# A minibinder on a head decoration protein

The surface in question belongs to a head decoration protein from Roseobacteraceae. It combines a largely hydrophobic N-terminal helix with a neighboring strand and loop near the C-terminus, and a 93-residue minibinder lies across both.

Target: MAFFADTILDAGLQYLRDKVNEMHITSAEATTYTEATSTLTLANKAAPALSAQADYGGAGAGRKVEVATFTDGTVTATGTGSHYALVDTVGLELVATGALSATQALTNGNPLSLTQALPLVLNDAVAI

Starting binder: SEELAKLFEDKFQKAAKKNKNKPVYEIWLEALLQTVAEYLNLDVDDLRKEAKKIIKKKKDKDEDGPSEGSIMKPGFQAAFQYLMGKLLKALQQ

The predicted pose of the binder on its target:
Amino acid sequence: MAFFADTILDAGLQYLRDKVNEMHITSAEATTYTEATSTLTLANKAAPALSAQADYGGAGAGRKVEVATFTDGTVTATGTGSHYALVDTVGLELVATGALSATQALTNGNPLSLTQALPLVLNDAVAI
Amino acid sequence: SEELAKLFEDKFQKAAKKNKNKPVYEIWLEALLQTVAEYLNLDVDDLRKEAKKIIKKKKDKDEDGPSEGSIMKPGFQAAFQYLMGKLLKALQQ
């Protein structure tokens, strides 16, 4: 199989694992660190756990890391979450964003839970 | 090959230092560009121009949403495919 492609994808995922120290749920896709952490944020989870790199066998086969499940995140504003953002709060860097599989109504004062691991996928170009 | 993977990892670290405020897929693409250019002795500026054309064309014609969980935008996926194709063809010879 494409060992070289896996190694390249894993290097990108390792950067993500090394940098990410906060996850936000946002009301639209953030394009900057400030949007992710202030303007658009509805909820956050500090120090989310990211898994080791693994095969991703869905459409567009590739590699993944997953944000592990949690129950102790914080909703900070009432609204409809549609996206996530992964950031580095030390470097003030927006590392990755993506759409949630479904929108989620959030109410300020409730905890934020992730009840299924969230895959962060880099697709293999050879697997079209 | 492990030699090519080590070259990519070196290029990735250099690209990450230069591009701290960019999405990971842009850093990754630049590292791949540099790896392809060095491994195949090609002009990196020519490769970058071609990659940019591919990104623009795919963005204009094929704006399907990303696959489930994907953090790579469609235009960048196409540019990645182009660059990886060059390496894979060379490795199979």
């Amino acid at each position: 199989m494409a060992f070289f492609a896996d190694t390249i994808l894993d290097a990108g995922l390792q950067y993500l694992r090394d940098k990410v120290n906060e996850m936000h749920i946002t009301s639209a896709e953030a394009t900057t660190y400030t949007e992710a952490t202030s303007t658009l944020t509805l909820a956050n989870k500090a120090a989310p756990a990211l898994s080791a790199q693994a095969d991703y066998g869905g459409a567009g086969a590739g590699r993944k890391v997953e944000v592990a499940t949690f129950t102790d995140g914080t909703v900070t504003a009432t609204g409809t979450g549609s996206h996530y953002a992964l950031v580095d709060t030390v470097g003030l860097e927006l590392v990755a964003t993506g759409a949630l599989s479904a929108t989620q109504a959030l109410t300020n004062g409730n905890p934020l839970s992730l009840t299924q691991a969230l895959p962060l996928v880099l697709n293999d170009a050879v697997a079209i | 090959s492990e030699e090519l993977a080590k070259l990519f990892e070196d290029k990735f670290q250099k690209a990450a230092k230069k591009n701290k405020n960019k999405p990971v897929y842009e850093i990754w693409l630049e590292a791949l560009l540099q790896t392809v250019a060095e491994y195949l002795n090609l002009d990196v500026d020519d490769l970058r121009k071609e990659a940019k054309k591919i990104i623009k064309k795919k963005k204009d014609k094929d704006e399907d949403g990303p696959s489930e969980g994907s953090i790579m935008k469609p235009g960048f996926q196409a540019a990645f495919q182009y660059l990886m194709g060059k390496l894979l063809k060379a490795l199979q010879q």

All structures and effects on binding here are estimates from structure prediction, not measurements.

At the start, binder helices 1, 2 and 4 gather around the target helix from Phe4 to Tyr15. In a binder loop, Gly69 and Ile71 form backbone hydrogen bonds with target Val121. Each mutant is compared with the baseline, the best design so far, and its substitutions carry forward only if it becomes the new baseline.

## Helix 4 and the binder loop

In the model, L88Q appears to be neutral for binding. The binder's leucine lies against target Val126, whereas glutamine rests on Met1. Tolerance of a polar side chain suggests that this edge position is undemanding. The baseline stays.

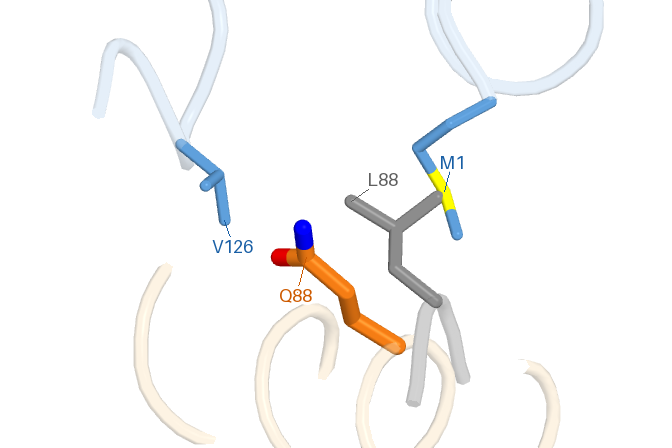
L88Q near target Met1 and Val126, with the old side chain gray, the new one orange and target residues blue. In every panel, a dashed line is a polar contact in that particular model; a bond that most other predictions lack is treated as absent in the text.

The predicted consequence of F8S + E68A + I71L is weakened binding. The mutant has no reliable placement, so its contacts cannot be read. Serine probably cannot replace binder Phe8 against target Ile8 and Ala11, but the other substitutions also affect residues that touch the target.

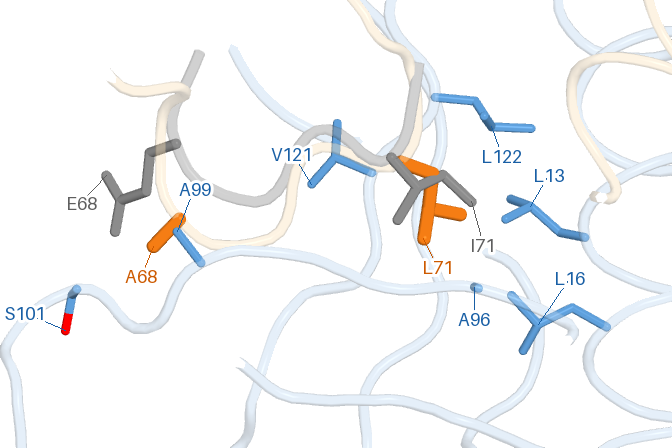
I71L and E68A, with target Leu13, Leu16, Ser101, Val121 and Leu122.

Binding-wise, I71M + L87M is expected to be essentially unchanged. Binder Met71 keeps the backbone bond to target Val121 and the contact with Leu122, adding Leu16 and Leu120. Binder position 87 leaves target Phe4 and only grazes Met1. Gain and loss may cancel, and neither substitution is kept.

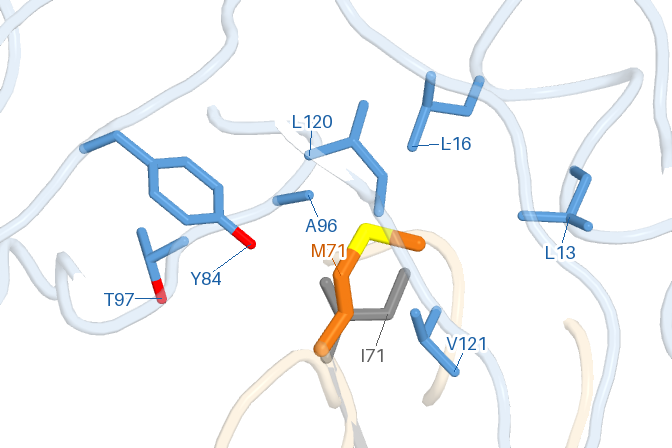
I71M among target Leu13, Leu16, Tyr84, Leu120 and Val121.

## Helix 2 and the target helix

W28M, set against the baseline, is predicted to be a much stronger binder. The tryptophan in binder helix 2 touches target Ile8 and Leu9 and hydrogen-bonds to the Ile8 backbone. Methionine gives up that bond but also reaches Gly12 and Leu122, while binder Leu32 gains target Phe4 and Ile8. A slim, flexible chain probably lets the helices nest better than a rigid ring does. This becomes the baseline.

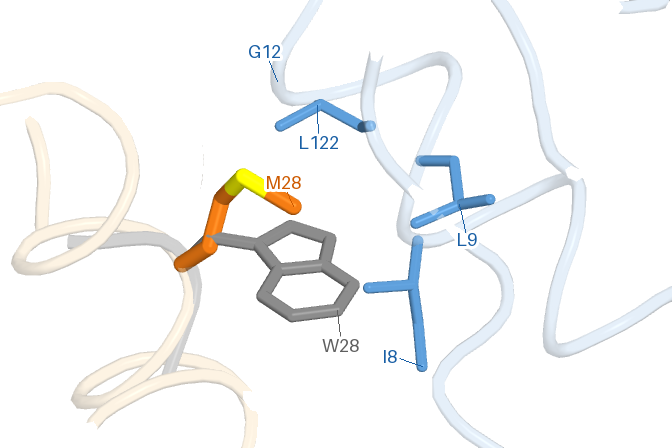
W28M with target Ile8, Leu9, Gly12 and Leu122.

For P23I + V24M + A31G, the computed effect on binding is favorable. Binder Pro23 only brushes target Leu94 and Val95, whereas isoleucine packs against both and Ala96. Binder Met24 retains valine's contacts with target Gly12, Tyr15 and Val95 and extends to Leu122. Binder position 31 has no stable contact either way. Fuller hydrophobic packing is a plausible cause, though no substitution is isolated. All three enter the baseline.

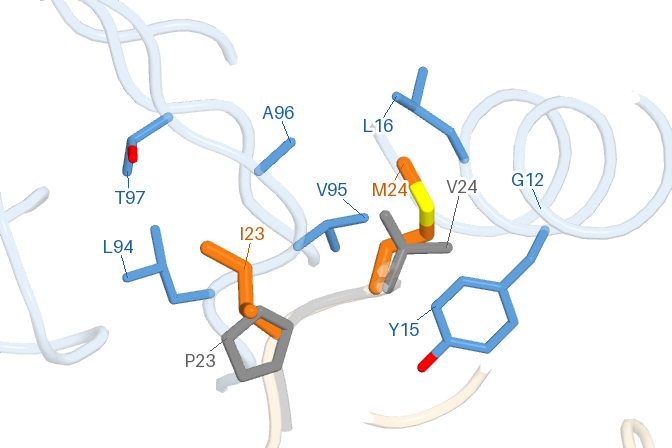
V24M and P23I beside target Gly12, Tyr15 and Leu94 to Thr97.

## The loops and the rim

The modelled interface of M72Y + L87M is likely worse than the baseline's. Binder Tyr72 keeps methionine's contact with target Leu122 and adds a hydrogen bond to the Asn123 backbone. However, binder position 87 trades target Phe4 for Met1, and binder Phe80 loses target Ile8. The new bond may not repay the lost packing.

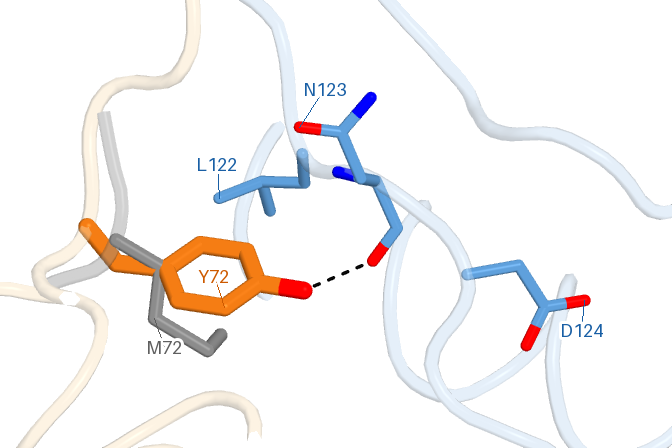
M72Y beside target Leu122, Asn123 and Asp124.

According to the prediction, E68A makes little difference to binding. The binder's glutamate now only skims target Tyr56, and alanine has no lasting contact. The baseline stays, and the result points toward the other substitutions in the earlier F8S + E68A + I71L mutant.

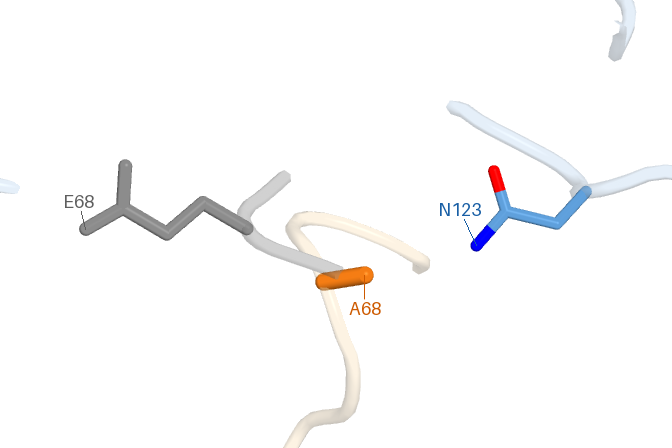
E68A near target Asn123.

The expected consequence of K20F + L91F is greatly weakened binding. Binder Lys20 hardly meets target Glu93, binder Leu91 has no steady partner, and the mutant cannot be placed confidently. The contacts do not explain the loss.

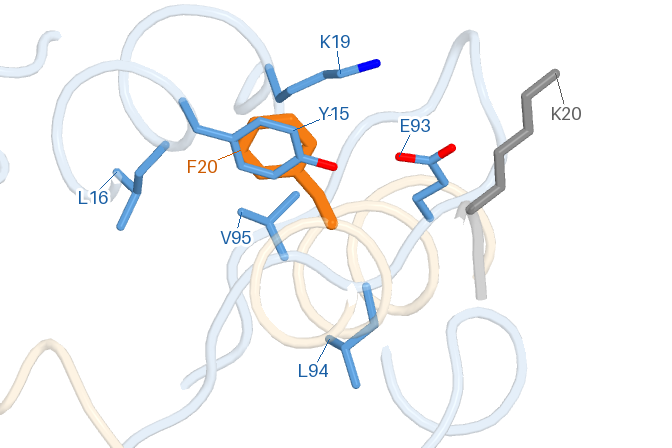
K20F, with the mutant laid onto the earlier design's pose, near target Tyr15, Lys19, Glu93 and Leu94.

For binding, L88I is predicted to be about level with the baseline. The binder side chain shifts from target Ile128 to Met1 and Val126, again exchanging peripheral partners to little effect. Leucine is retained.

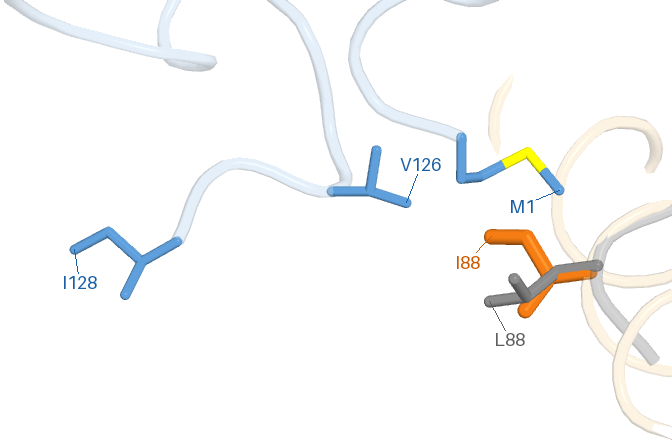
L88I with target Met1, Val126 and Ile128.

F8V + A16F + K73N is modelled as a far weaker binder than the baseline. Binder Val8 no longer reaches target Ala11, and binder Asn73 loses lysine's salt bridge to target Glu29. Binder Phe16 adds target Gly12, but binder Phe12 loses target Tyr15 and binder Met28 loses target Ile8. Reduced packing, crowding and the missing charge could each contribute.

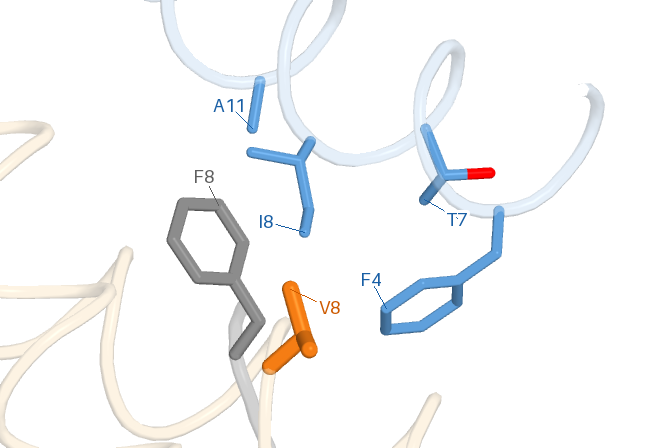
F8V facing target Phe4, Thr7, Ile8 and Ala11.

P66Y + L88Q has a favorable predicted effect on binding. Binder Pro66 has no steady partner, but tyrosine lies against target Glu29, Thr97 and Gly98 and hydrogen-bonds to Thr97, including its backbone. A ring bearing a hydroxyl suits this partly polar patch. Binder position 88 moves from target Ile128 to Met1. Since L88Q alone was neutral in the starting design, tyrosine is the likelier cause. Both join the baseline.

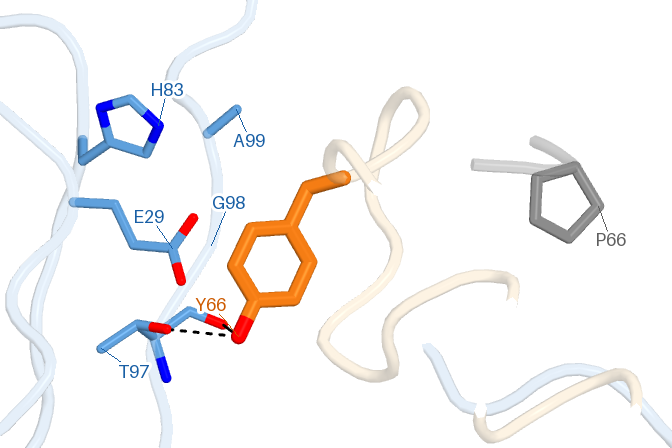
P66Y, with the old binder laid onto the new pose, near target Glu29, His83, Thr97, Gly98 and Ala99.

## The hydrophobic center and its borders

The computed interface of I23F + I27A + Q88Y is likely much worse than the baseline's. Binder Phe23 exchanges target Val95 for Thr97, binder Ala27 loses isoleucine's contact with target Tyr15, and binder Tyr88 stays on target Met1. Binder Leu32 and Phe80 both lose target Ile8, suggesting a looser fit around the target helix.

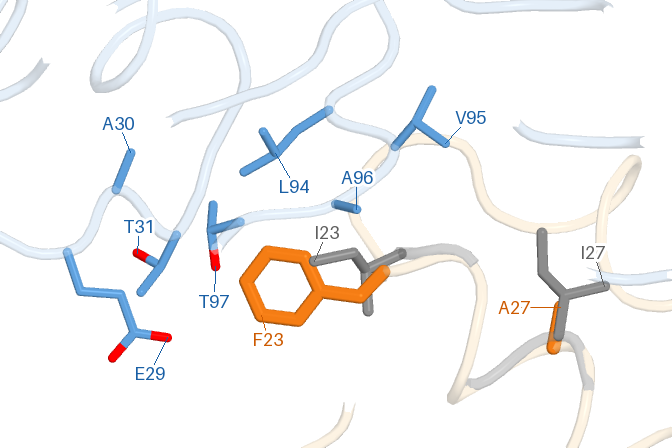
I23F and I27A, with target Glu29 and Leu94 to Thr97.

In the model, L4A + M24E + I27M appears to compromise binding severely. Binder Glu24 keeps the backbone bond to target Val95 but loses Leu16 and Leu122, and a charge is probably costly in such hydrophobic surroundings. Binder positions 4 and 27 keep their partners, yet binder Phe8 and Leu32 lose target Phe4, so the damage may be shared.

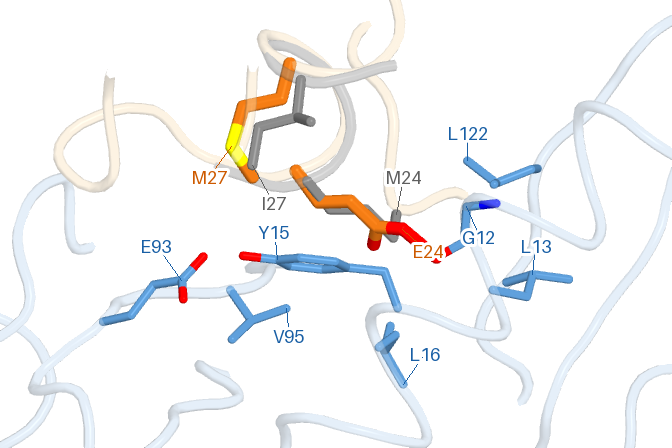
M24E and I27M, with target Gly12, Tyr15, Leu16, Val95 and Leu122.

The predicted consequence of L32T + Q77H + F80V is sharply weakened binding. Binder Thr32 loses target Phe4 and scarcely reaches Ile8, while binder Val80 loses target Ile8 altogether. Binder His77 still touches target Asn123 but lacks glutamine's hydrogen bonds to the Asn123 and Asp124 backbone. Both packing and polar contacts are removed, so their shares cannot be separated.

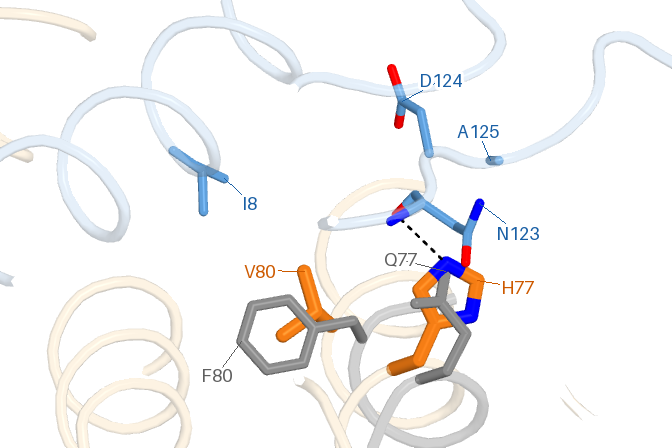
Q77H and F80V, with target Ile8, Asn123, Asp124 and Ala125.

Binding-wise, A5I is expected to be about the same. Both binder side chains rest on target Thr7, so the extra bulk finds no new partner. Alanine stays.

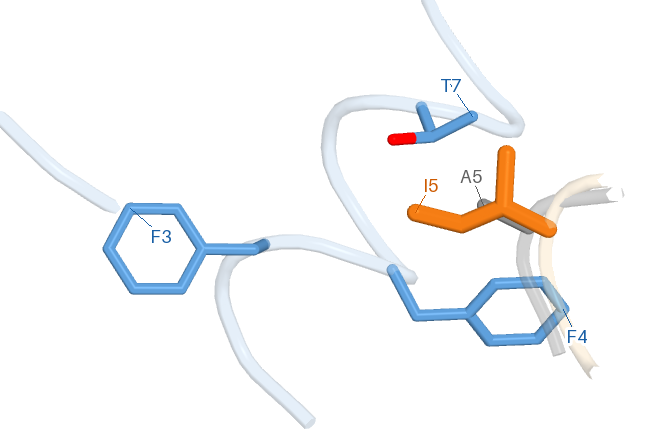
A5I near target Phe3, Phe4 and Thr7.

S1I + L4G + S70V, set against the baseline, is predicted to bind far more weakly. Binder Ile1 has no steady contact, and binder Val70 packs against target Val121, which serine only brushes. Binder Gly4 loses target Phe4, as do binder Phe8 and Leu32. Glycine removes a side chain and may destabilize helix 1, making it a plausible but unproven cause.

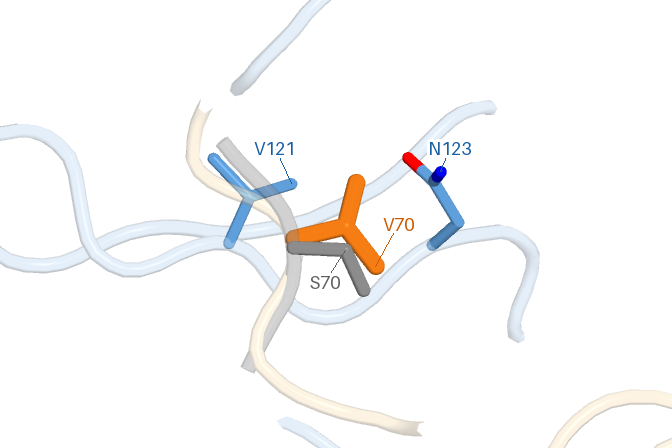
S70V beside target Val121 and Asn123.

The computed effect of F8L + K22I on binding is unfavorable. Binder Leu8 keeps target Phe4 and Ile8 but exchanges Ala11 for Thr7, and binder Met84 loses target Ile8. Binder position 22 only grazes target Leu94 in either form. The aromatic ring may fill this space better than leucine.

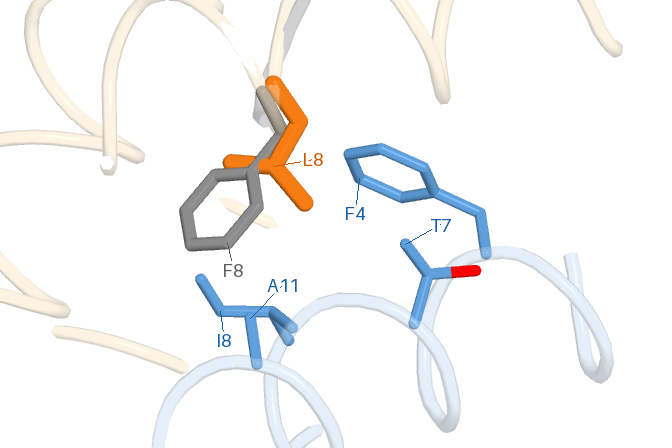
F8L facing target Phe4, Thr7, Ile8 and Ala11.

The modelled interface of M24Y + Q88L is likely far worse than the baseline's. Binder Tyr24 gains target Ala96 but loses Gly12, and binder Leu32 loses target Phe4 and Ile8. Binder position 88 stays on target Met1. Because leucine and glutamine were interchangeable there earlier, the likelier explanation is that the ring props helix 2 away from the target.

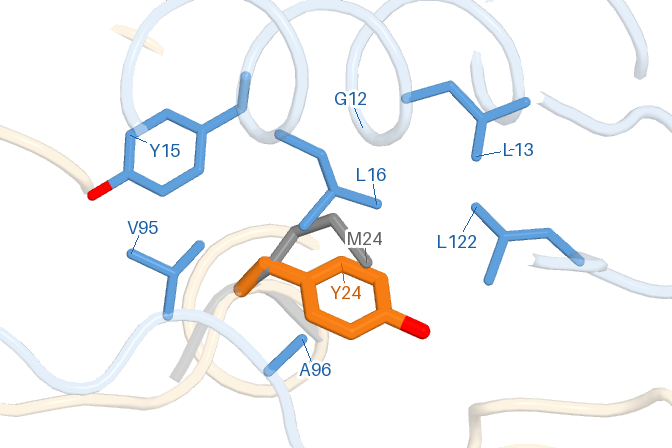
M24Y among target Gly12, Tyr15, Leu16, Val95, Ala96 and Leu122.

## What the target wants

The best design carries P23I + V24M + W28M + A31G + P66Y + L88Q. It has a confidently modelled interface and is predicted to bind far better than the starting design.

Final binder: SEELAKLFEDKFQKAAKKNKNKIMYEIMLEGLLQTVAEYLNLDVDDLRKEAKKIIKKKKDKDEDGYSEGSIMKPGFQAAFQYLMGKLQKALQQ

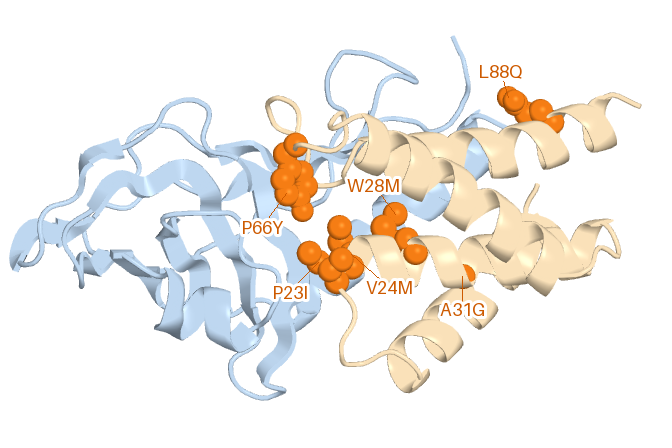
The final complex, with the target pale blue, the binder pale orange and side chains that differ from the start as orange spheres.

The predictions favor a close hydrophobic fit around the target helix. Binder Leu4, Phe8, Leu32, Phe80, Met84 and Leu87 cover target Phe4 and Ile8, while binder Phe12 and Ile27 meet target Tyr15. Flexible methionines at binder positions 24 and 28 span target Gly12 and Leu122, and binder Ile23 covers target Leu94 to Ala96. The clearest single lesson is methionine over tryptophan at 28.

Around this center, the favored design has binder Tyr66 on target Thr97, binder Lys73 paired with target Glu29, and binder Gln77 bonded to the target's Asn123 and Asp124 backbone. It also keeps backbone bonds to target Val95 and Val121. Binder positions 5, 68 and 88 tolerate the single substitutions tried.

Although the evidence comes from combined substitutions, the predictions argue against a charge or an aromatic ring at binder position 24, and against shrinking the side chains at 4, 8, 27, 32 and 80.